# Minibinder variants against a bacterial putative 3-methyladenine DNA glycosylase

The target was a putative 3-methyladenine DNA glycosylase from bacteria.

Target sequence: MARVLHKTFFNRSTTQVAQDLLGKQLCRRLEYGKILRARITETEAYDGFEDKASHAHKGATTRNVVMFGPPGRTYIYLCYGVHWLLNLTTREKGYPAAVLIRGVEGVDGPGRTTKFFQLDSQYNDQQLSRVHGLWIEDDGLEVDPSQIRATPRVGVDYAGPEWSQMPWRYVWQRNG

Starting binder sequence: DKEDEIRRQVAKAIGEFLSEEEINEKSLKKLELKLKKILKKTKNKDTVKGLERFIKLYAEKIAQ

Computed backbone of the complex, before any changes:
Amino acid sequence: MARVLHKTFFNRSTTQVAQDLLGKQLCRRLEYGKILRARITETEAYDGFEDKASHAHKGATTRNVVMFGPPGRTYIYLCYGVHWLLNLTTREKGYPAAVLIRGVEGVDGPGRTTKFFQLDSQYNDQQLSRVHGLWIEDDGLEVDPSQIRATPRVGVDYAGPEWSQMPWRYVWQRNG
Amino acid sequence: DKEDEIRRQVAKAIGEFLSEEEINEKSLKKLELKLKKILKKTKNKDTVKGLERFIKLYAEKIAQ
């Protein structure tokens, strides 16, 4: 039986949450009642003020203050005026941290992923839950740790040589 | 790790501030004083700058 992930799943190490989200199903209820489900295949962790790749590093803005919120909430923003990007808050309220969802099964790229799930700013700063129509399920699928590759995050060269090379992008490499 | 403990103290202070029933000049000043004491313990300038920007954001929101 599938279990909905709650705040306790997200109130942990951001890099551990990013890895543990691989293989979980991202779920979206559409207006006509249809539910889109797809397994998460790629994530990135952004953790703390010290993470020079994180929005929080350059300070709080009205957009990124959501990162300081309780665990298990959405942080959705428009990137380069073109792509909505879905992030999920981690750690305790007051700690700026989140996981970017970069891909699901059959859909590569974070902008394409949000487009597939028909997400925009209306879903920003909401608790992940069936009531709000965006949630994550654990249906018991075990992801073999040997199938997870940790690599540098995409598009973070501005973060300098240390933080641009942090292996905080996690890719689930399925055999099949 | 001393820097991890500093991060937890900062998160606690910010979390308490964000949980205030009224976010106003008094609550922001209280946060600023707490952060000043905590930040004397850290050498991480990026953390200090990030927190200064956090305070500035809320000072501007309160002034509106």
């Amino acid at each position: 039986m599938a279990r909905v992930l709650h705040k306790t799943f997200f109130n942990r190490s951001t890099t551990q949450v990013a890895q543990d989200l691989l293989g979980k199903q991202l779920c979206r209820r559409l207006e006509y009642g249809k539910i889109l489900r797809a397994r998460i295949t790629e994530t990135e962790a952004y953790d703390g003020f010290e993470d020079k790749a994180s929005h929080a590093h350059k300070g709080a803005t009205t957009r990124n203050v959501v990162m300081f919120g309780p665990p298990g909430r959405t942080y959705i923003y428009l990137c380069y005026g073109v792509h909505w990007l879905l992030n999920l808050t981690t750690r305790e309220k007051g700690y700026p941290a989140a996981v970017l969802i970069r891909g699901v099964e059959g859909v590569d790229g974070p902008g394409r992923t949000t487009k597939f799930f028909q997400l925009d700013s209306q879903y920003n700063d909401q608790q992940l839950s069936r009531v709000h129509g965006l949630w994550i399920e654990d249906d018991g699928l075990e992801v073999d740790p040997s199938q997870i590759r940790a690599t540098p995050r995409v598009g973070v060269d501005y973060a300098g040589p240390e933080w641009s090379q942090m292996p905080w992008r996690y890719v689930w490499q399925r055999n099949g | 790790d001393k820097e991890d403990e500093i991060r937890r103290q900062v998160a606690k202070a910010i979390g308490e501030f964000l949980s205030e029933e009224e976010i106003n000049e008094k609550s922001l000043k209280k946060l600023e004083l707490k952060l000043k004491k905590i930040l004397k313990k850290t050498k991480n300038k990026d953390t200090v700058k990030g927190l200064e920007r956090f305070i500035k954001l809320y000072a501007e929101k309160i002034a509106q």

None of these binders was made or assayed; all structures and binding effects are predictions.

## 1. Tyr58→His

Computationally, the binder carrying Tyr58→His bound unfavorably compared with its parent, the starting design. Tyr58, on binder helix 3, had rested against Val65 in a target helix. With histidine, no reliable binding arrangement emerged. Its smaller, more polar ring was probably a poorer partner for the nonpolar valine. Tyr58 stayed.

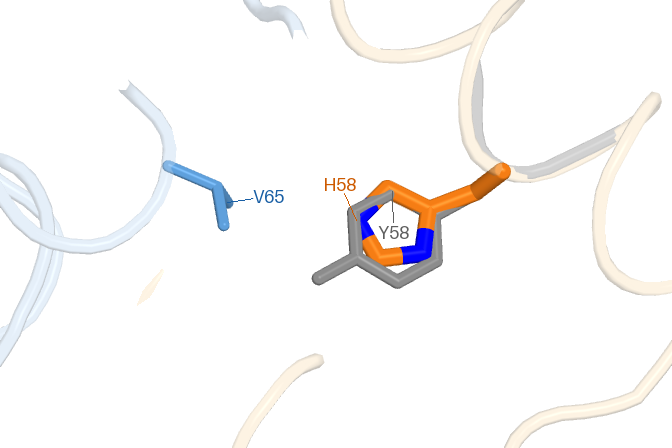
Tyr58→His overlaid on the parent's pose, with the old side chain in gray, the new one in orange and target Val65 in blue. The close-ups each come from a single predicted structure, whose polar contacts are dashed; the discussion ignores those that don't recur across predictions.

## 2. Gly15→Asp + Ser19→Asp

The modelled interface after Gly15→Asp + Ser19→Asp was plausibly less stable. On binder helix 1, Gly15 had grazed target Lys93 and Gly94, while Ser19 hydrogen-bonded to Lys93. The candidate could not be placed with confidence. Although aspartate can pair with lysine, a side chain at position 15 may have crowded the target loop, or the serine's bond may have been lost. Neither substitution was isolated, and both were dropped.

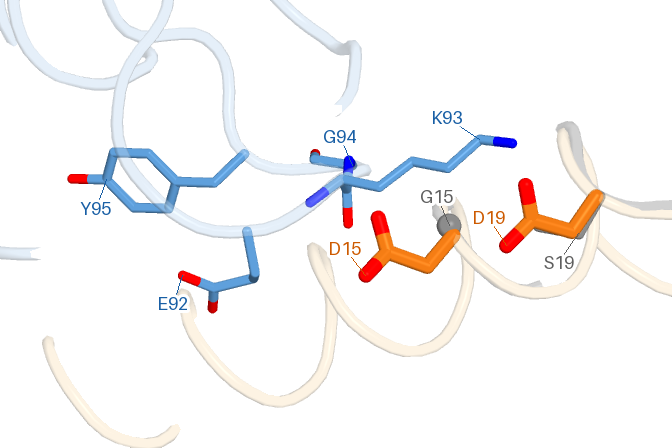
Gly15→Asp + Ser19→Asp overlaid on the parent's pose, beside target Glu92, Lys93, Gly94 and Tyr95.

## 3. Arg7→Val

Carrying Arg7→Val, the binder was predicted to bind worse than the parent. Arg7, on binder helix 1, had formed a salt bridge with target Glu50 and lain against target Tyr95. Valine has neither the charge nor the reach of arginine, which may explain why the candidate found no convincing position on the target. Arg7 was retained.

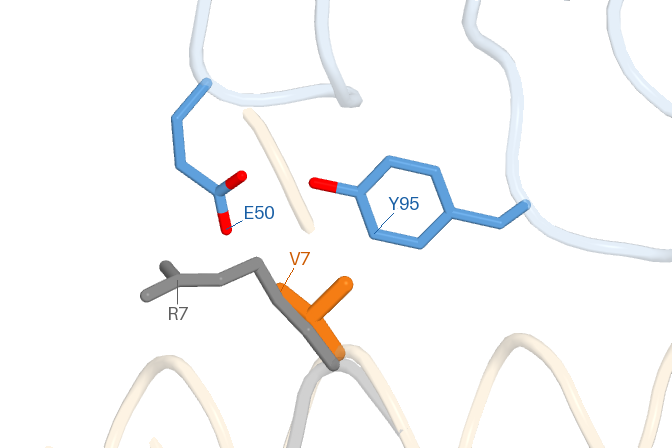
Arg7→Val superimposed on the parent's pose, with target Glu50 and Tyr95.

## 4. Asp46→Tyr

Computationally, the binder carrying Asp46→Tyr bound comparably to the parent. Asp46, on binder helix 3, had made a salt bridge with target Lys52 and touched target His57. Tyrosine gave up the charge pair but lay against both residues, so its broad ring may have made up the difference. The parent remained unchanged.

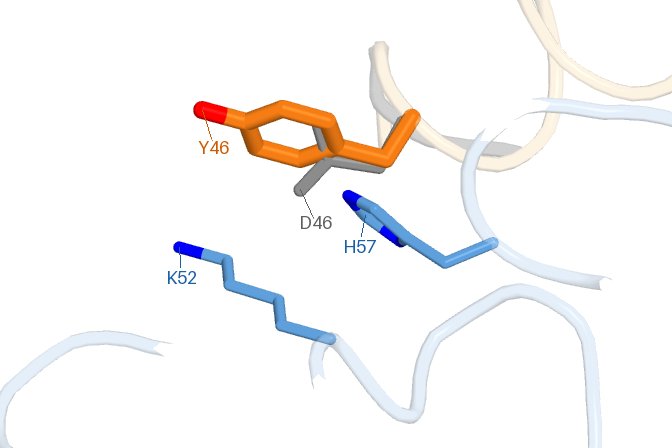
Asp46→Tyr beside target Lys52 and His57.

## 5. Leu57→Phe

After Leu57→Phe, the interface was predicted to be far more stable. Leu57, on binder helix 3, had contacted target Ala60 and Thr61. Phenylalanine kept both and extended to Thr62, suggesting that its larger, flat side chain covered this loop more fully. Elsewhere, binder Thr47 lost contact with target Phe49, and binder Arg53 lost both its hydrogen bond to the target Lys58 backbone and its contact with Gly59. Despite those losses, this candidate became the parent.

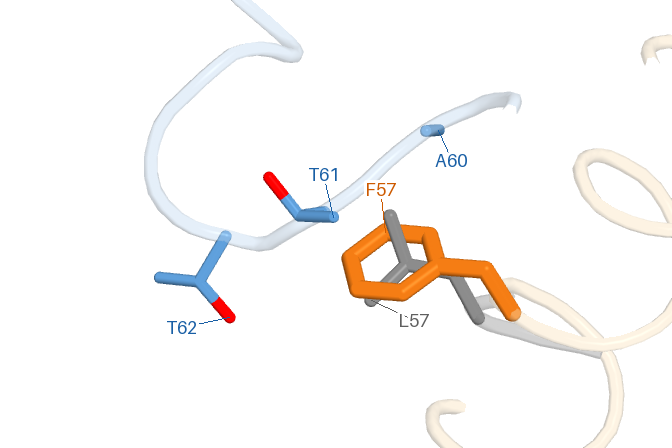
Leu57→Phe with target Ala60, Thr61 and Thr62.

## 6. Phe54→Val

Carrying Phe54→Val, the binder was expected to bind far worse than the parent. Phe54, on binder helix 3, had touched both target Ala60, in a loop, and target Phe68, in a helix. No dependable complex was obtained with valine. It is also hydrophobic, but was probably too short to span these residues and offered no aromatic face. Phe54 stayed.

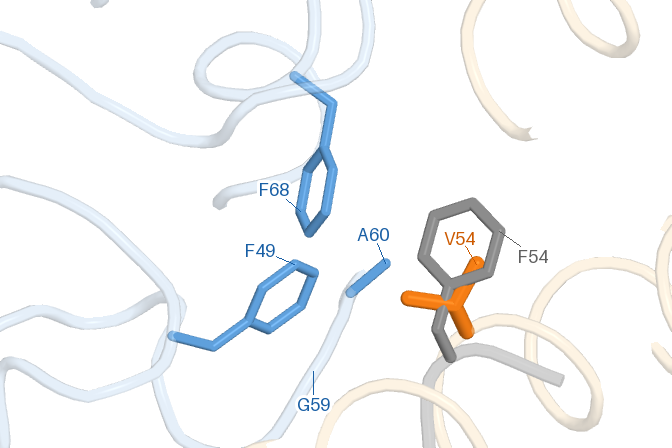
Phe54→Val among target Phe49, Gly59, Ala60 and Phe68.

## 7. Leu18→Ala

In the calculations, the binder carrying Leu18→Ala bound very unfavorably compared with the parent. Leu18, on binder helix 1, had only brushed target Phe68 and Lys93, yet the alanine candidate had no well-defined placement. Such light contacts did not explain so large a loss. Leucine may have supported the binder's own fold or sheltered the edge of the interface. It was kept.

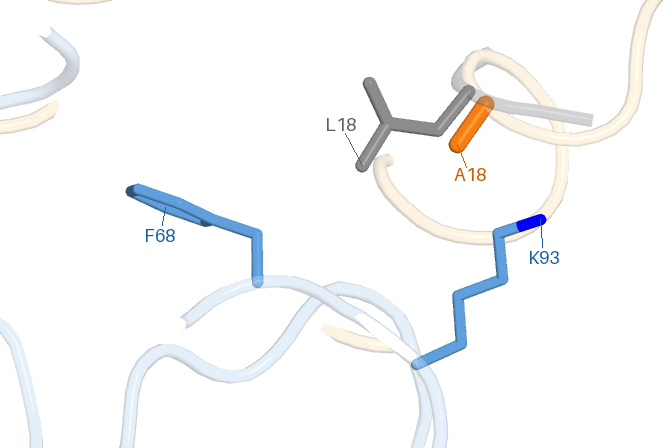
Leu18→Ala overlaid on the parent's pose, near target Phe68 and Lys93.

## 8. Ala11→Val

The computed interface after Ala11→Val was much less stable. Ala11, on binder helix 1, had nestled against target Glu92 and Tyr95. Valine kept these contacts and added Gly94, while binder Leu18 settled against target Phe68. However, binder Arg7 no longer lay against target Tyr95, and binder Ile14 lost Phe68. The branched side chain seemed to act as a wedge, shifting the helix at the expense of its neighbors. Ala11 was retained.

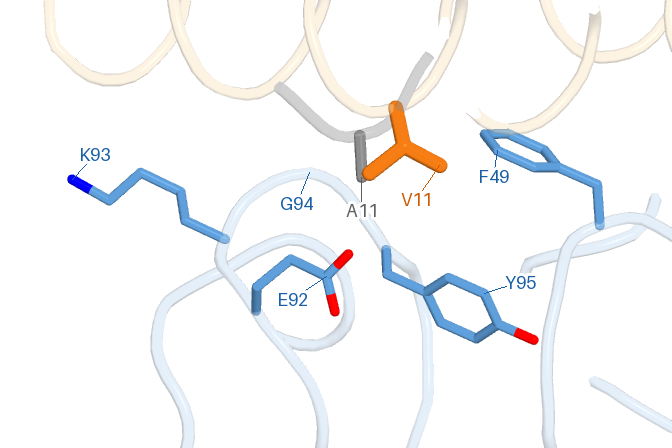
Ala11→Val with target Phe49, Glu92, Lys93, Gly94 and Tyr95.

## 9. Phe54→Tyr

With Phe54→Tyr, the binder was predicted to bind far worse than the parent. The substitution added just a hydroxyl to the ring that had met target Ala60 and Phe68, but the binding arrangement became uncertain. That hydroxyl may have lacked room or a hydrogen-bond partner in these nonpolar surroundings. Together with the valine result, this suggested a need for a side chain both large and nonpolar. The parent stood.

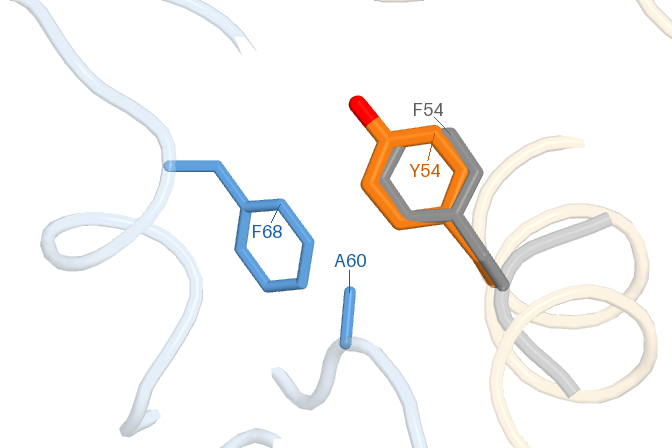
Phe54→Tyr beside target Ala60 and Phe68.

## 10. Arg53→Gly

Computationally, the binder carrying Arg53→Gly bound favorably compared with the parent. Arg53, on binder helix 3, had leaned against target Lys58, its backbone hydrogen bond already gone since Leu57→Phe. Glycine only skimmed target Lys58, Gly59 and Ala60, and binder Asp46 gained a contact with target Glu50. Removing a bulky positive side chain beside a lysine may have eased crowding or repulsion enough to outweigh glycine's usual cost in a helix. The candidate became the parent, carrying Gly53 and Phe57.

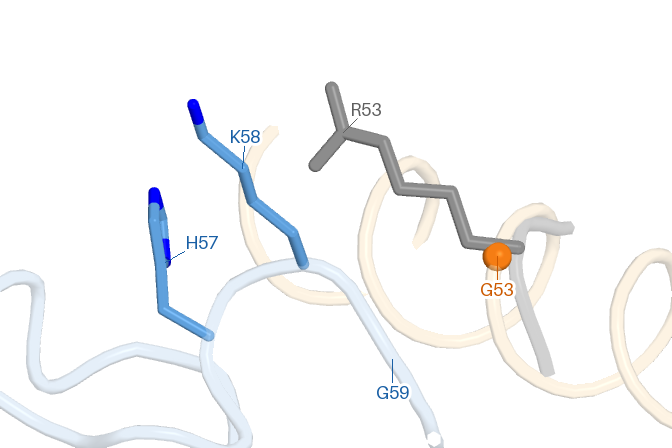
Arg53→Gly alongside target His57, Lys58 and Gly59.

## 11. Arg7→Phe + Gly50→Phe

After Arg7→Phe + Gly50→Phe, the interface was expected to be far less stable. Binder Arg7 had engaged target Glu50 and Tyr95, and Gly50, on binder helix 3, had lightly touched target Phe49, His57, Lys58 and Gly59. The candidate yielded no trustworthy complex. Phenylalanine could not supply the salt bridge at position 7 and may have been too bulky at position 50, but the two effects could not be separated. Neither substitution was kept.

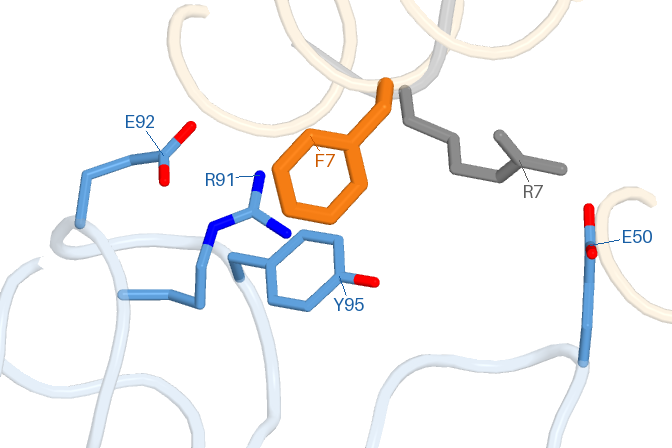
Arg7→Phe overlaid on the parent's pose, with target Glu50, Arg91, Glu92 and Tyr95.

## 12. Ala11→Leu + Gly50→Trp

Carrying Ala11→Leu + Gly50→Trp, the binder bound far worse than the parent in the prediction. Both binder positions had held very small residues facing target loops, Ala11 against Glu92 and Tyr95, and Gly50 near Phe49 and His57 through Gly59. The candidate could not be positioned reliably. Either enlargement, or both, might have held the helices away from the target. The pair was discarded.

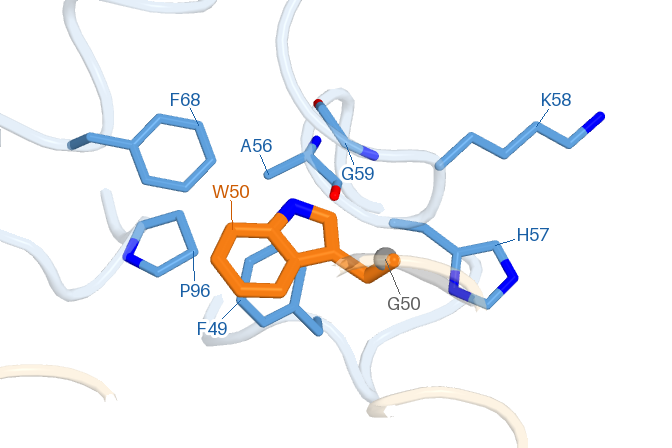
Gly50→Trp superimposed on the parent's pose, among target Phe49, Ala56, His57, Lys58, Gly59, Phe68 and Pro96.

## 13. Ala11→Gln

Computationally, the binder carrying Ala11→Gln bound much less favorably than the parent. Where alanine had fitted against target Glu92 and Tyr95, glutamine left no clear binding mode. A flexible polar side chain had now fared poorly here, as had the branched nonpolar valine, which pointed to limited space as the common cause. Ala11 stayed.

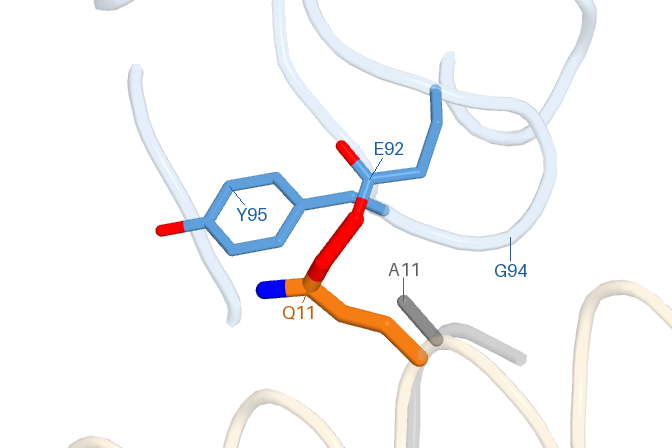
Ala11→Gln next to target Glu92, Gly94 and Tyr95.

## 14. Gly50→Tyr

The modelled interface after Gly50→Tyr was far less stable. In place of glycine's glancing contacts, tyrosine hydrogen-bonded to the backbone of target Phe49 and pressed against Phe49 and His57. Binder Val10 also gained contact with Phe49, while binder Asp46 lost its contact with target Glu50. The added interactions gave little sign of the loss in predicted binding. Possibly the ring prevented the close approach of helix 3 that glycine allowed. Gly50 was retained.

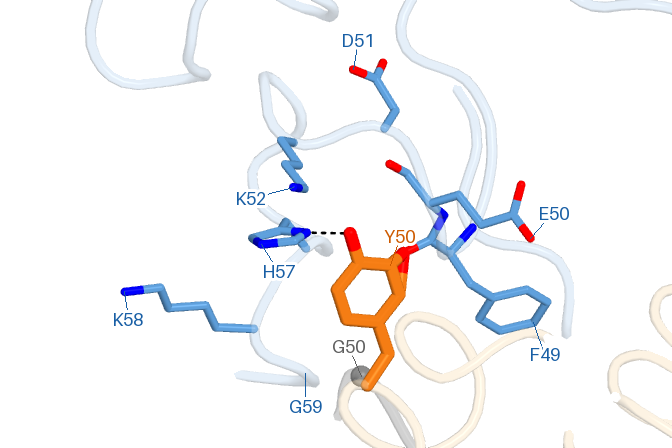
Gly50→Tyr with target Phe49, Glu50, Asp51, Lys52, His57, Lys58 and Gly59.

## 15. Phe54→Tyr with Gly53 present

Carrying Phe54→Tyr, now alongside Gly53, the binder was again predicted to bind far worse than the parent. Binder Phe54 had still rested on target Ala60 and Phe68, and tyrosine once more left the complex unresolved. Removing the neighboring arginine had apparently done nothing to accommodate the hydroxyl. Phe54 was kept.

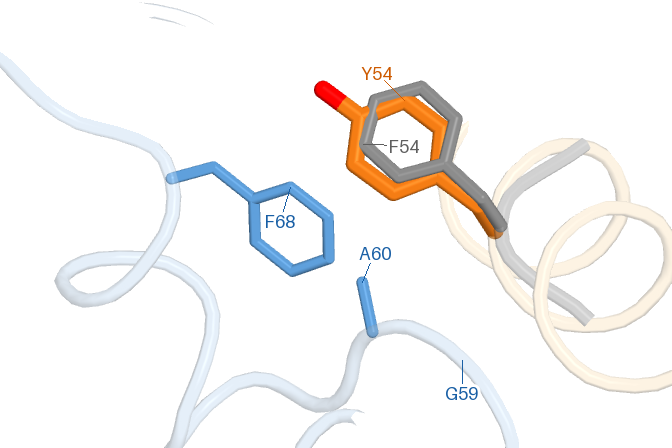
Phe54→Tyr near target Gly59, Ala60 and Phe68.

## 16. Asn44→Ser + Leu51→Val

In the calculations, the binder carrying Asn44→Ser + Leu51→Val bound favorably compared with the parent. Asn44, in the binder loop before helix 3, had hydrogen-bonded to target Glu50 and lain against it; serine kept just the hydrogen bond. On helix 3, Val51 touched target Phe49 as leucine had, while binder Thr47 lost its hydrogen bond to Glu50. Shorter side chains may have allowed a snugger fit, though the contacts did not explain the gain and neither substitution could be credited alone. Both passed into the new parent.

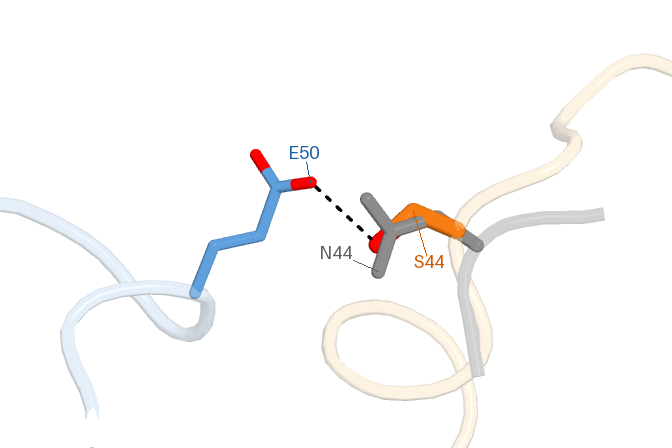
Asn44→Ser beside target Glu50.

## 17. Val10→Met

The predicted interface after Val10→Met was plausibly as stable as before. Val10, on binder helix 1, had scarcely reached target Phe49, whereas methionine lay against both Phe49 and Tyr95. Methionine often suits aromatic neighbors, but the cost of ordering its flexible chain may have cancelled the benefit. The substitution was not carried forward.

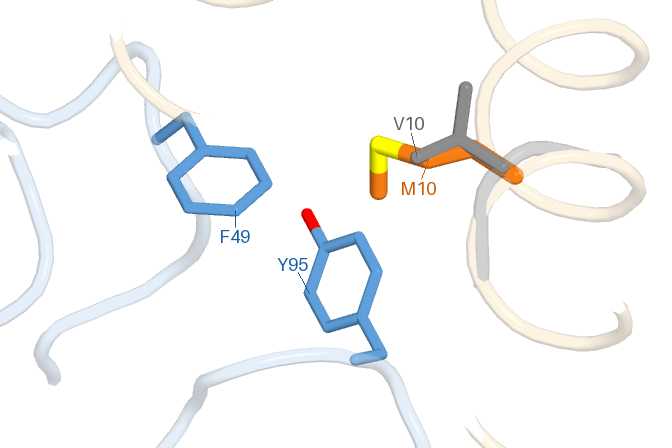
Val10→Met with target Phe49 and Tyr95.

## 18. Val10→Leu

Carrying Val10→Leu, the binder was expected to bind like the parent. Valine's faint contact with target Phe49 gave way to a leucine with no consistent target partner. Elsewhere, binder Thr47 regained its hydrogen bond to target Glu50, but binder Glu3 came near that same negative residue, so attraction and repulsion may have balanced. As with methionine, position 10 appeared tolerant of another hydrophobic side chain. Val10 stayed.

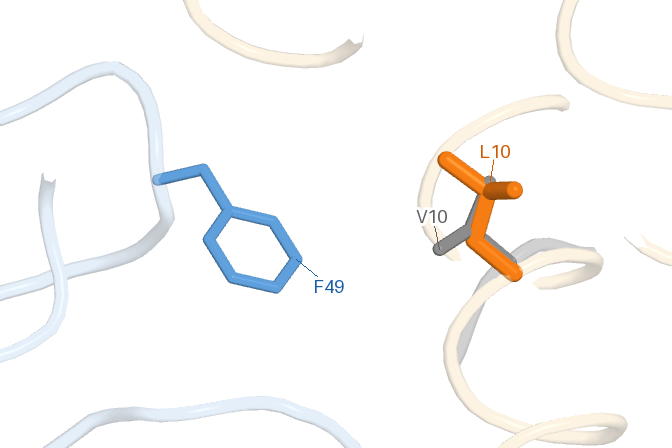
Val10→Leu near target Phe49.

## The final design and what the target wants

The best design was candidate 16, which carried Asn44→Ser + Leu51→Val + Arg53→Gly + Leu57→Phe. It was predicted to bind far better than the starting design, with a confidently modelled interface.

Final binder sequence: DKEDEIRRQVAKAIGEFLSEEEINEKSLKKLELKLKKILKKTKSKDTVKGVEGFIKFYAEKIAQ

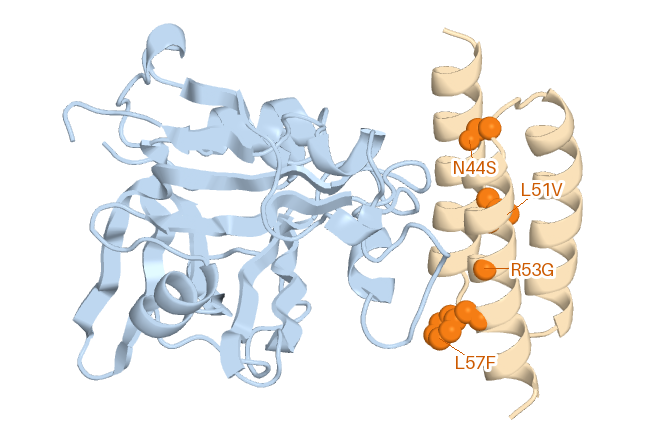
The whole final complex, with the target in pale blue, the binder in pale orange and the side chains that differ from the start as orange spheres.

The predictions favored nonpolar aromatic rings at two positions on binder helix 3: Phe54 against target Ala60 and Phe68, and Phe57 along target Ala60, Thr61 and Thr62. Aliphatic binder residues Ile14 and Val51 covered target Phe49. Keeping binder Leu18 and Tyr58 was also favored over the one replacement tried at each, although neither was a main contact in the final complex.

Around these hydrophobic contacts, the favored design paired binder Arg7 with target Glu50 and Tyr95, and binder Asp46 with target Lys52, though tyrosine served about as well at position 46. Binder Ser19 and Ser44 supplied hydrogen bonds to target Lys93 and Glu50, respectively. The benefit of Ser44 and Val51 was seen only as a pair.

Where the binder's helices passed close to target loops, the predictions favored very small residues: alanine at 11 and glycine at 50 and 53. They argued against enlarging positions 11 or 50, even when that added contacts, and against shrinking Phe54 or giving it a hydroxyl, removing Arg7, or placing aspartates at 15 and 19 together. Extra bulk helped predicted binding at position 57, where the ring could extend along the target's surface, and made little difference at position 10.